Engineer: An arginine on a helix of the target, a bacterial PIG-L family deacetylase, stands out in this site. How does our nanobody meet it?

Target sequence: MTFVVVAAHPDDETISAGGRLLCLENPTIIHVTDGAPRNMLDAAEHGLATRDDYARARRAELTAALAIAGIGMERRRAIELVDQEASFHLAELAITLAEILREIRPDVVLTHPYEGGHPDHDATAFAVHAARGLLARAGDPVPALLEFASYHDKDGTMSVFDFLPCDDCEVQTIVLSGKERELKRRMIACFVTQQKTLAQFPIELERFRPAPPYDFTQPPHAGALFYERHDFGMPSAHWRALAREALETLGLSANNNRRFV

Starting nanobody: QVQLQESGGGLVQAGGSLRLSCAASERTSSIVAMGWFRQAPGREREFLAQIELDDDRTYYAESVKDRTTISRDNAKNTVYLEMNNLNADDTGIYFCAASSFGLFLTPAVAKYWGQGTQVTVSS

Predicted complex (target, then binder):
Amino acid sequence: MTFVVVAAHPDDETISAGGRLLCLENPTIIHVTDGAPRNMLDAAEHGLATRDDYARARRAELTAALAIAGIGMERRRAIELVDQEASFHLAELAITLAEILREIRPDVVLTHPYEGGHPDHDATAFAVHAARGLLARAGDPVPALLEFASYHDKDGTMSVFDFLPCDDCEVQTIVLSGKERELKRRMIACFVTQQKTLAQFPIELERFRPAPPYDFTQPPHAGALFYERHDFGMPSAHWRALAREALETLGLSANNNRRFV
Amino acid sequence: QVQLQESGGGLVQAGGSLRLSCAASERTSSIVAMGWFRQAPGREREFLAQIELDDDRTYYAESVKDRTTISRDNAKNTVYLEMNNLNADDTGIYFCAASSFGLFLTPAVAKYWGQGTQVTVSS
């Protein structure tokens, strides 16, 4: 059984799946971005002078963390979009992911839900669903799609490791053992530049579900999205316009628009 | 090659219980979980329960968790499913599965399947 994880940023795979699945299944992991935004505020706090220096630091942290899980360089793919910019490359990203998935032929893909936590998380979810649509259209094998829980806005607060409601979506909660938590702590410690962010995520459990179908031209939930309450410069309406354009470019638009990927 | 053999199906009265067993022909280190799915007529295979072979952690589908128990006898390489308070919606073919993947939420993760055993619930 071949297993692939598609993560937006270096650390997302560890946050959501580092305690058991990464070590147990030894997946191929695809990272969409390099984790280094053009905004240098975070990099400067860590004494890093350029975006390229920050990206290099993020890669070194990721390499150390994944080595603890037994995942070597031969099991890694990097698409290397700039952090916070994946939404501007949706069609290209979907095509690139379809090619990588066609090469690997995984049985299962694990990725982000569409939930409005971060524009790059949503872009990754979009691109994986669209890539599966491209594989189906070409008559290629289509992998099963699972989601890992991450975060989103819930009534003005941050909801962590909980999914937006979905009928007929079975959620599996893995309560990590003491050994699994210790392994995850060691992986987390490798992300030296991300410690403040990572402190927000508990290490006692990880949650997964089959990915529901999404309409990426509609918001993932009512009200303001989590990323809209933070200064990413990306209104939900703009993100959805980019997704609509990408669906048209890819030939995946439905006239009734209730069915995507 | 692992072969799975289900037994214990048949006709059951509404309100009754089912007790199924699944014997594995061998144990390999690549199999980390065993579990059960069912398939009602005209429907997709539906996850019911799984048990992790390393520490006996169990997981259940939400719709059946209150009336379902999965267990195993390691000495016999056998996994059991017990489900109580059956109704007509429980009619279907019950499949044993084994996987090298720790999440059974989708049939695509199962590496080995039994032939299935029919359970029919009469009113």

Analyst: That is R20, numbering sequentially along each chain. It forms salt bridges with the binder's CDR2 residues E52 and D54, while CDR3 covers a largely hydrophobic patch including target F3, L146 and F208. All structures here, and all verdicts on whether binding rises, falls or holds, come from calculation rather than measurement.

Engineer: What does F101N/T106I do in CDR3?

Analyst: Predicted binding is improved, and this becomes the parent sequence. N101 gives up the ring's packing on target M1, V108 and L146 but hydrogen-bonds to the backbone of E25. Where threonine only grazed target L146, I106 packs against it and P210, plausibly a better match for those nonpolar residues. Neither edit can be credited alone.

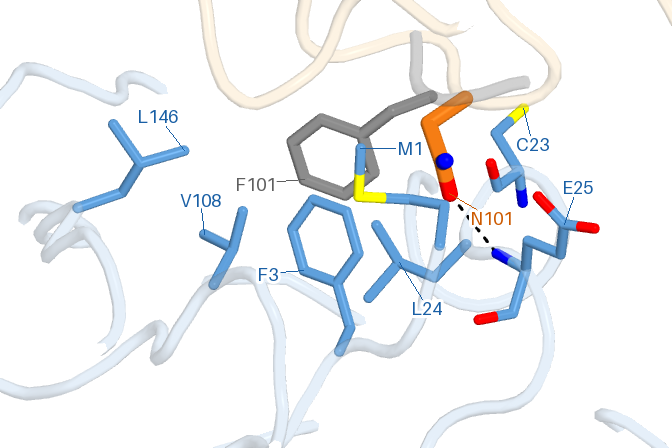
F101N near target F3, L24 and E25, with the old side chain gray, the new one orange and target residues blue. Only one of the repeated predictions is pictured each time, with dashes for its possible hydrogen bonds; the text counts only contacts that most of the models share.

Engineer: And Y59R/L103Y, spanning CDR2 and CDR3?

Analyst: It is a far poorer predicted binder, with no reliable pose. In the parent, Y59 lies along target Q172, T173 and I174, and L103 touches L24 and F208. Added charge or bulk may disrupt that fit.

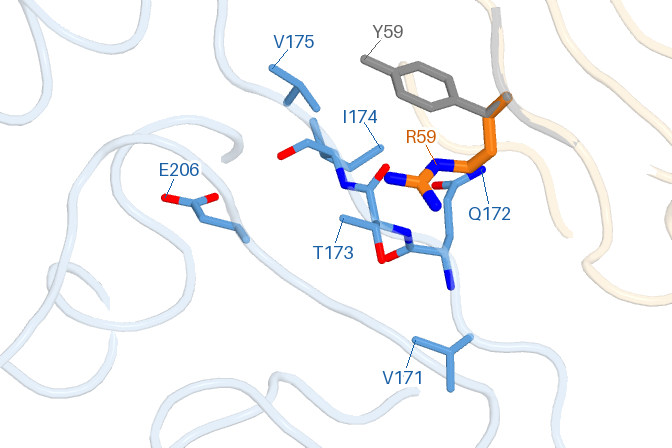
Y59R laid onto the parent's pose, beside target Q172, T173 and I174.

Engineer: What about L103R/F104L/A110K?

Analyst: The calculation strongly disfavors it and cannot place the binder confidently. Binder F104 and A110 were only brushing the target, so I suspect the charge replacing L103 in its hydrophobic surroundings, though the edits are not separated.

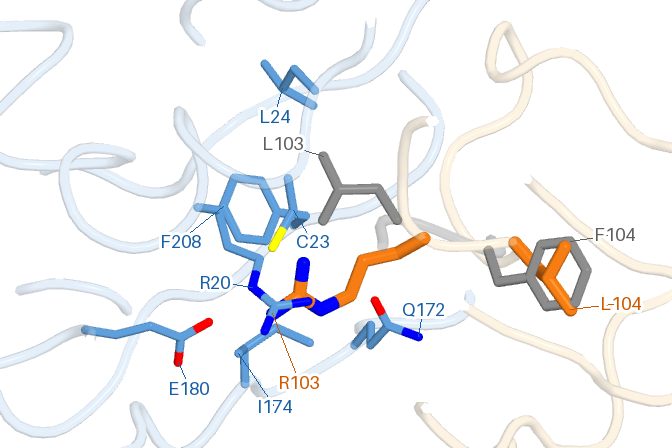
L103R and F104L laid onto the parent's pose, near target R20, L24 and F208.

Engineer: How does L105F/I106R fare?

Analyst: Predicted affinity is much lower, again without a trustworthy pose. Both original side chains pack on target L146, with L105 also reaching F208 and I106 reaching P210. Arginine could be costly on such a nonpolar surface.

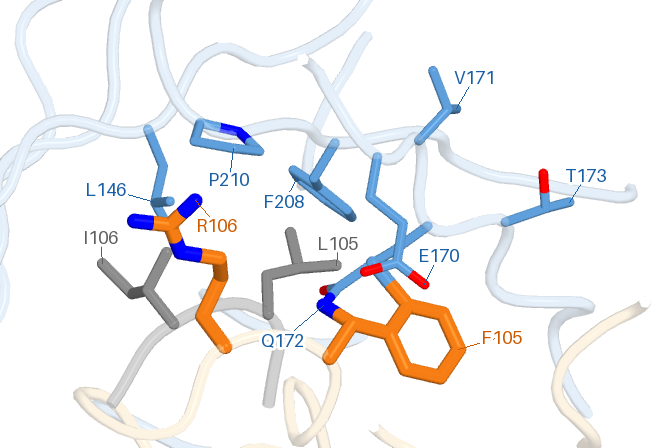
L105F and I106R near target L146, F208 and P210.

Engineer: And F104Q alone?

Analyst: Predicted binding is sharply reduced. Either side chain merely skims target Q172, and the only loss is binder N101's packing on target L24. The contacts don't explain so large a drop.

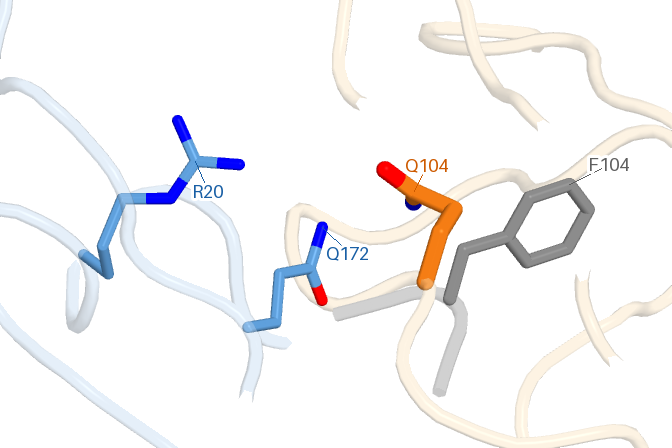
F104Q beside target R20 and Q172.

Engineer: What happens with G102R/L103W?

Analyst: This design is heavily disfavored by the calculation, and no dependable pose emerges. The backbone of binder G102 was hydrogen-bonding to target R20 and C23. Such a close approach may leave little room for two large side chains.

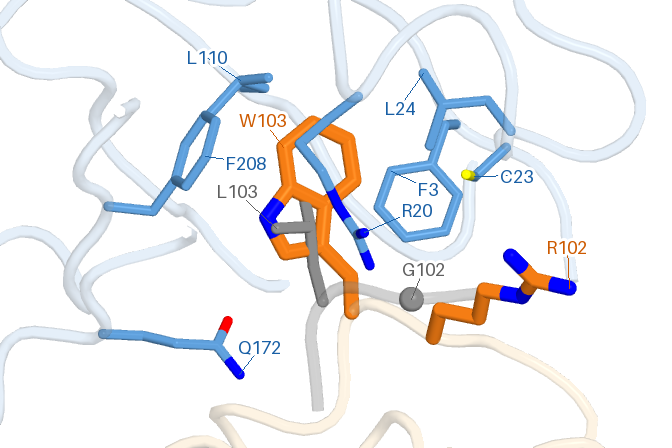
G102R and L103W near target R20, C23, L24 and F208.

Engineer: And V109A, further along CDR3?

Analyst: It is a better predicted binder and becomes the parent sequence. Valine packed on target F3, whereas alanine lightly touches M1, F3 and V108. Less contact is no obvious explanation, but a smaller residue may let the loop settle more comfortably.

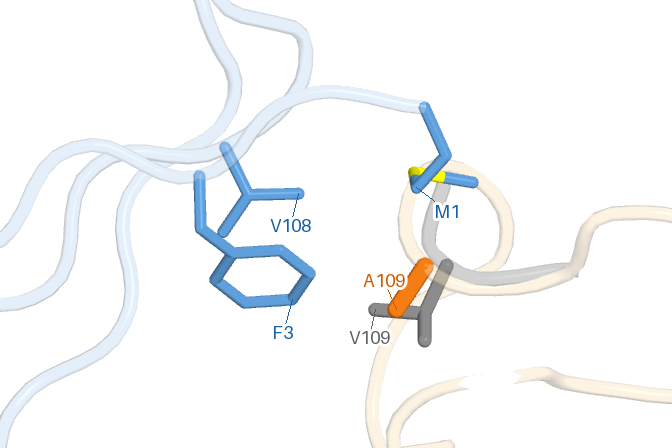
V109A beside target M1, F3 and V108.

Engineer: What does I106F/A108W give?

Analyst: Much lower predicted affinity. Binder W108 turns alanine's glancing contacts into packing on target M1, V108 and L146, while F106 leaves V108 and reaches Q172 and R209. Elsewhere, binder Y59, A61 and L105 lose contact with target Q172, E170 and P210, respectively. The rings may wedge their neighbors away.

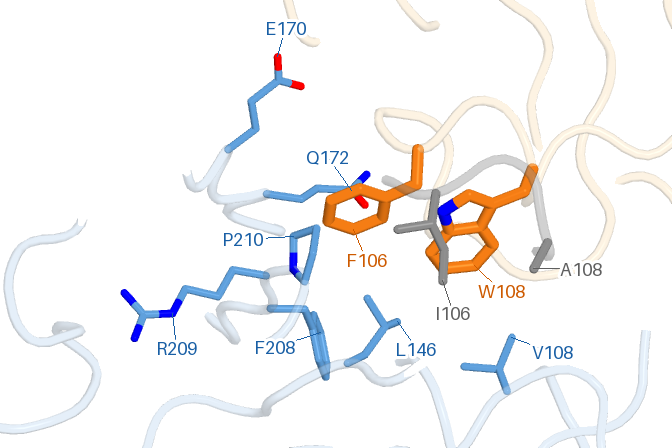
I106F and A108W near target V108, L146 and P210.

Engineer: And I106W by itself?

Analyst: Predicted binding is greatly reduced. Isoleucine packed on target V108, L146 and P210, but tryptophan keeps only L146. Binder Y59, A61 and L105 suffer the same losses as before, despite new backbone hydrogen bonds to target Q172. The indole seems too large here.

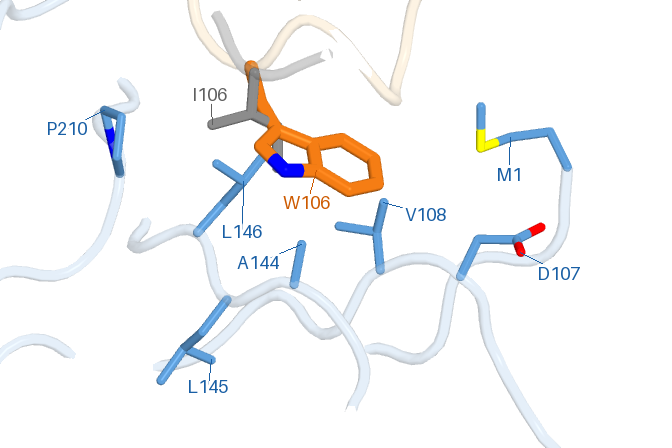
I106W near target V108, L146 and P210.

Engineer: How about Q50L/R57V/A108H?

Analyst: That makes a much poorer predicted binder. Binder Q50 had a hydrogen bond to target Q172, and R57 had a salt bridge to E180 and a hydrogen bond to the V175 backbone. Leucine and valine can supply none of these. H108 packs on target A144, but the lost CDR2 polar contacts probably matter more.

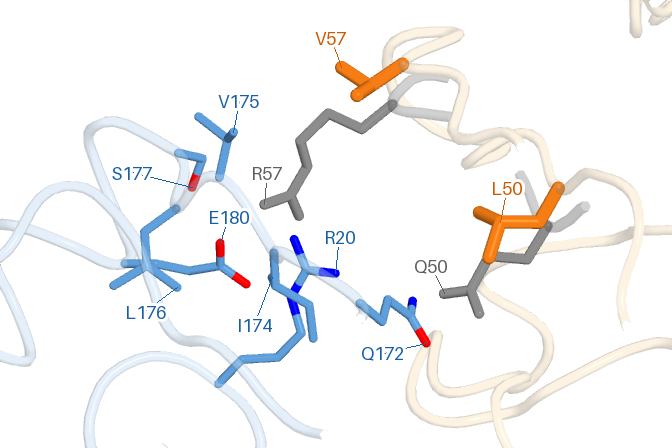
Q50L and R57V near target Q172, V175 and E180.

Engineer: What does I106L do?

Analyst: Predicted affinity is lower. Leucine keeps target L146 and P210 but trades V108 for A144, while binder Y59 and A61 lose their packing on target Q172 and E170. Since the two residues are isomers, shape appears to matter as well as hydrophobicity.

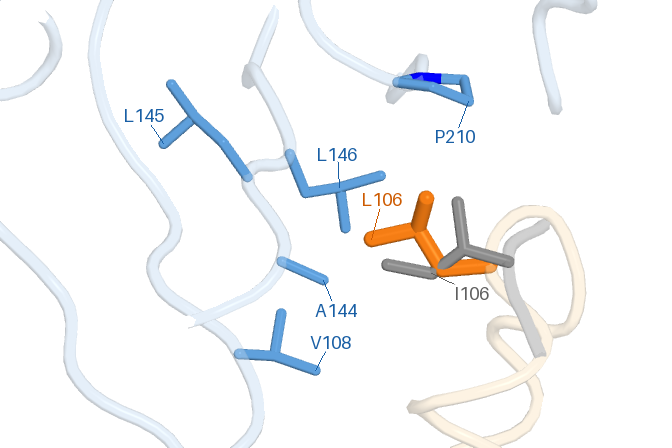
I106L near target V108, A144, L146 and P210.

Engineer: And Y59G/S100L?

Analyst: It is strongly disfavored by the calculation. Glycine abandons tyrosine's packing on the target strand from Q172 to I174, and leucine cannot replace serine's hydrogen bond to target E25. Neither new residue keeps a stable contact.

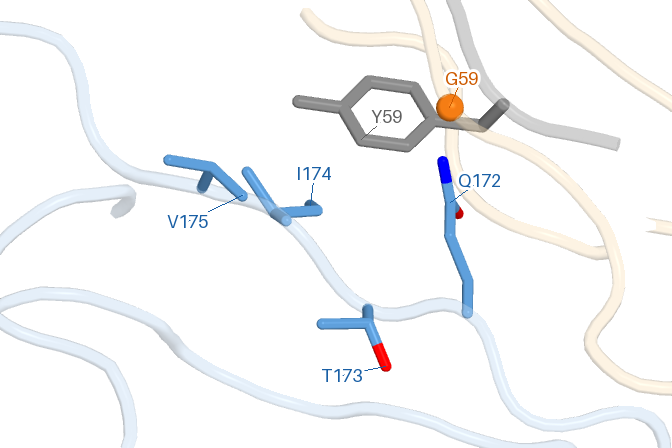
Y59G beside target Q172, T173 and I174.

Engineer: What about Y59N/S100N at the same positions?

Analyst: Predicted binding is essentially unchanged, and the parent sequence stays. N59 packs only on target Q172, while N100 keeps the hydrogen bond to E25 and also packs against it. This suggests that the ring at 59 is dispensable, at least with a suitable polar residue at 100.

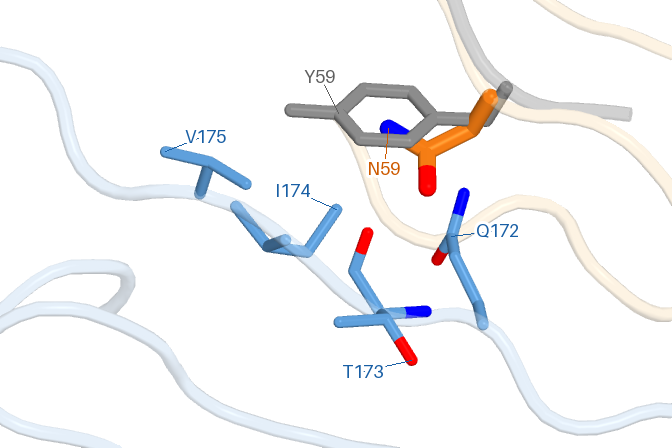
Y59N beside target Q172, T173 and I174.

Engineer: And Y59F/A109Q?

Analyst: Predicted binding is reduced. F59 keeps target Q172 and I174 but loses T173. Q109 remains in light contact, now including target L146, and binder E52 comes near the like-charged target E180. Enlarging 109 may hurt, consistent with alanine outperforming valine, but that edit is not isolated.

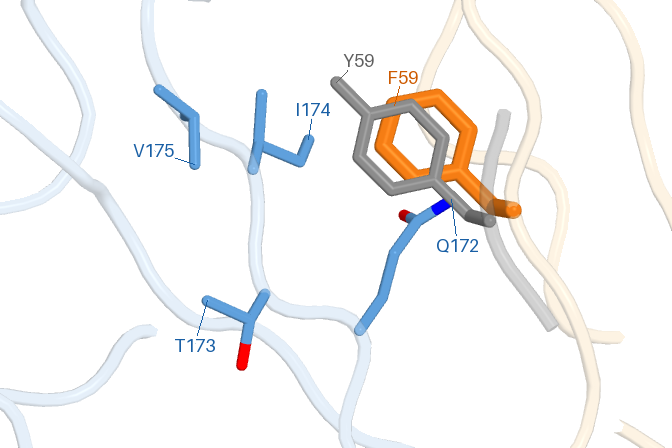
Y59F beside target Q172, T173 and I174.

Engineer: How does L105F/A108E turn out?

Analyst: It is favored by the calculation and becomes the parent sequence. F105 retains leucine's contacts with target Q172, F208, R209 and P210, exchanging E170 for L146. Binder E108 packs on target A144, which alanine only grazed. Binder Y59 and A61 lose packing here too, so those losses alone cannot explain the earlier drops. The result also points to arginine as the likelier problem in L105F/I106R.

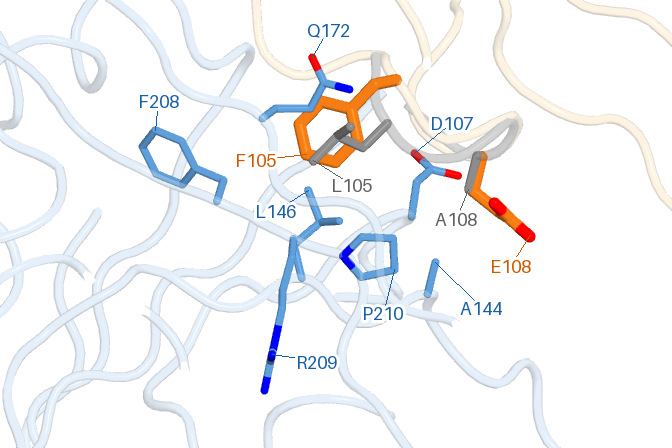
L105F and A108E near target A144, L146 and F208.

Engineer: And L53W/F104S/A110V?

Analyst: Predicted affinity is higher, so these edits carry forward. Binder positions 53 and 104 have no persistent target contact before or after, and V110 only brushes target M1, as alanine did. Nearby, L103 trades target L24 for R20, F105 trades L146 for I174, and G102 loses a backbone hydrogen bond to C23. Any benefit is probably indirect, perhaps through loop shape.

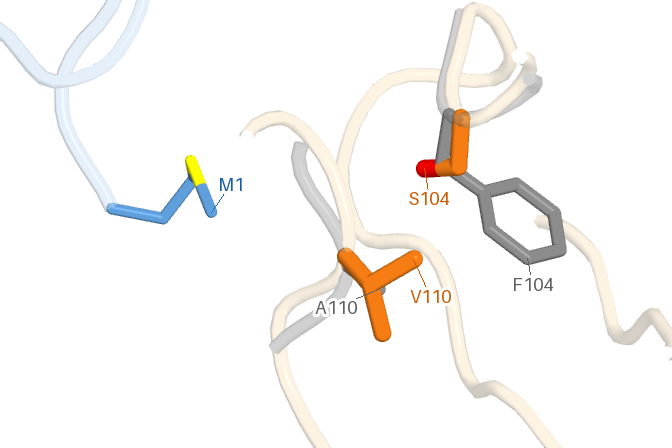
F104S and A110V, shown with target M1.

Engineer: Which design is best overall?

Analyst: That one, a far better predicted binder than the start, with a confidently modelled interface. It carries L53W/F101N/F104S/L105F/T106I/A108E/V109A/A110V.

Its sequence: QVQLQESGGGLVQAGGSLRLSCAASERTSSIVAMGWFRQAPGREREFLAQIEWDDDRTYYAESVKDRTTISRDNAKNTVYLEMNNLNADDTGIYFCAASSNGLSFIPEAVKYWGQGTQVTVSS

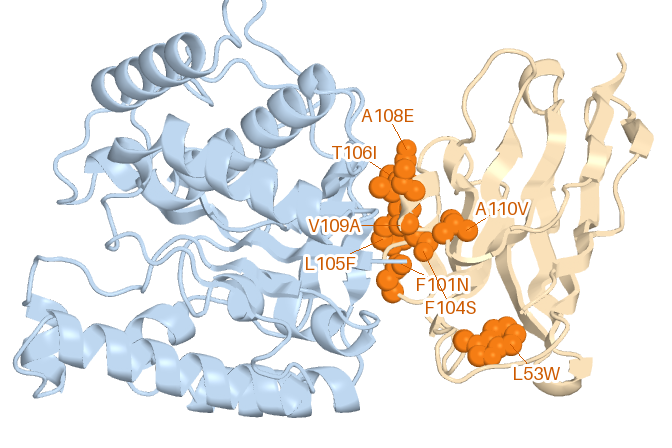
The whole final complex, with the target pale blue, the binder pale orange and side chains that differ from the start as orange spheres.

Engineer: So what does this target want from a binder?

Analyst: The predictions favor a well-fitted hydrophobic CDR3 flanked by polar contacts. Leucine at 103 meets target F3, R20 and F208, phenylalanine at 105 meets Q172 and I174, and isoleucine at 106 meets L146 and P210. Small residues suit 102, whose backbone bonds to target R20, and 109, beside F3.

Around that core, they favor keeping binder E52 opposite target R20, R57 opposite E180, and a hydrogen-bond donor at 100 for E25, which also pairs with binder K111. Framework Y60 and E62 add backbone hydrogen bonds to target Q172 and E170.

They disfavor leucine or tryptophan at 106 and glutamine at 104, each tested alone. On evidence from combined edits only, they also argue against arginine or large rings within 102, 103 and 106, and against stripping the polar side chains from 50, 57 and 100.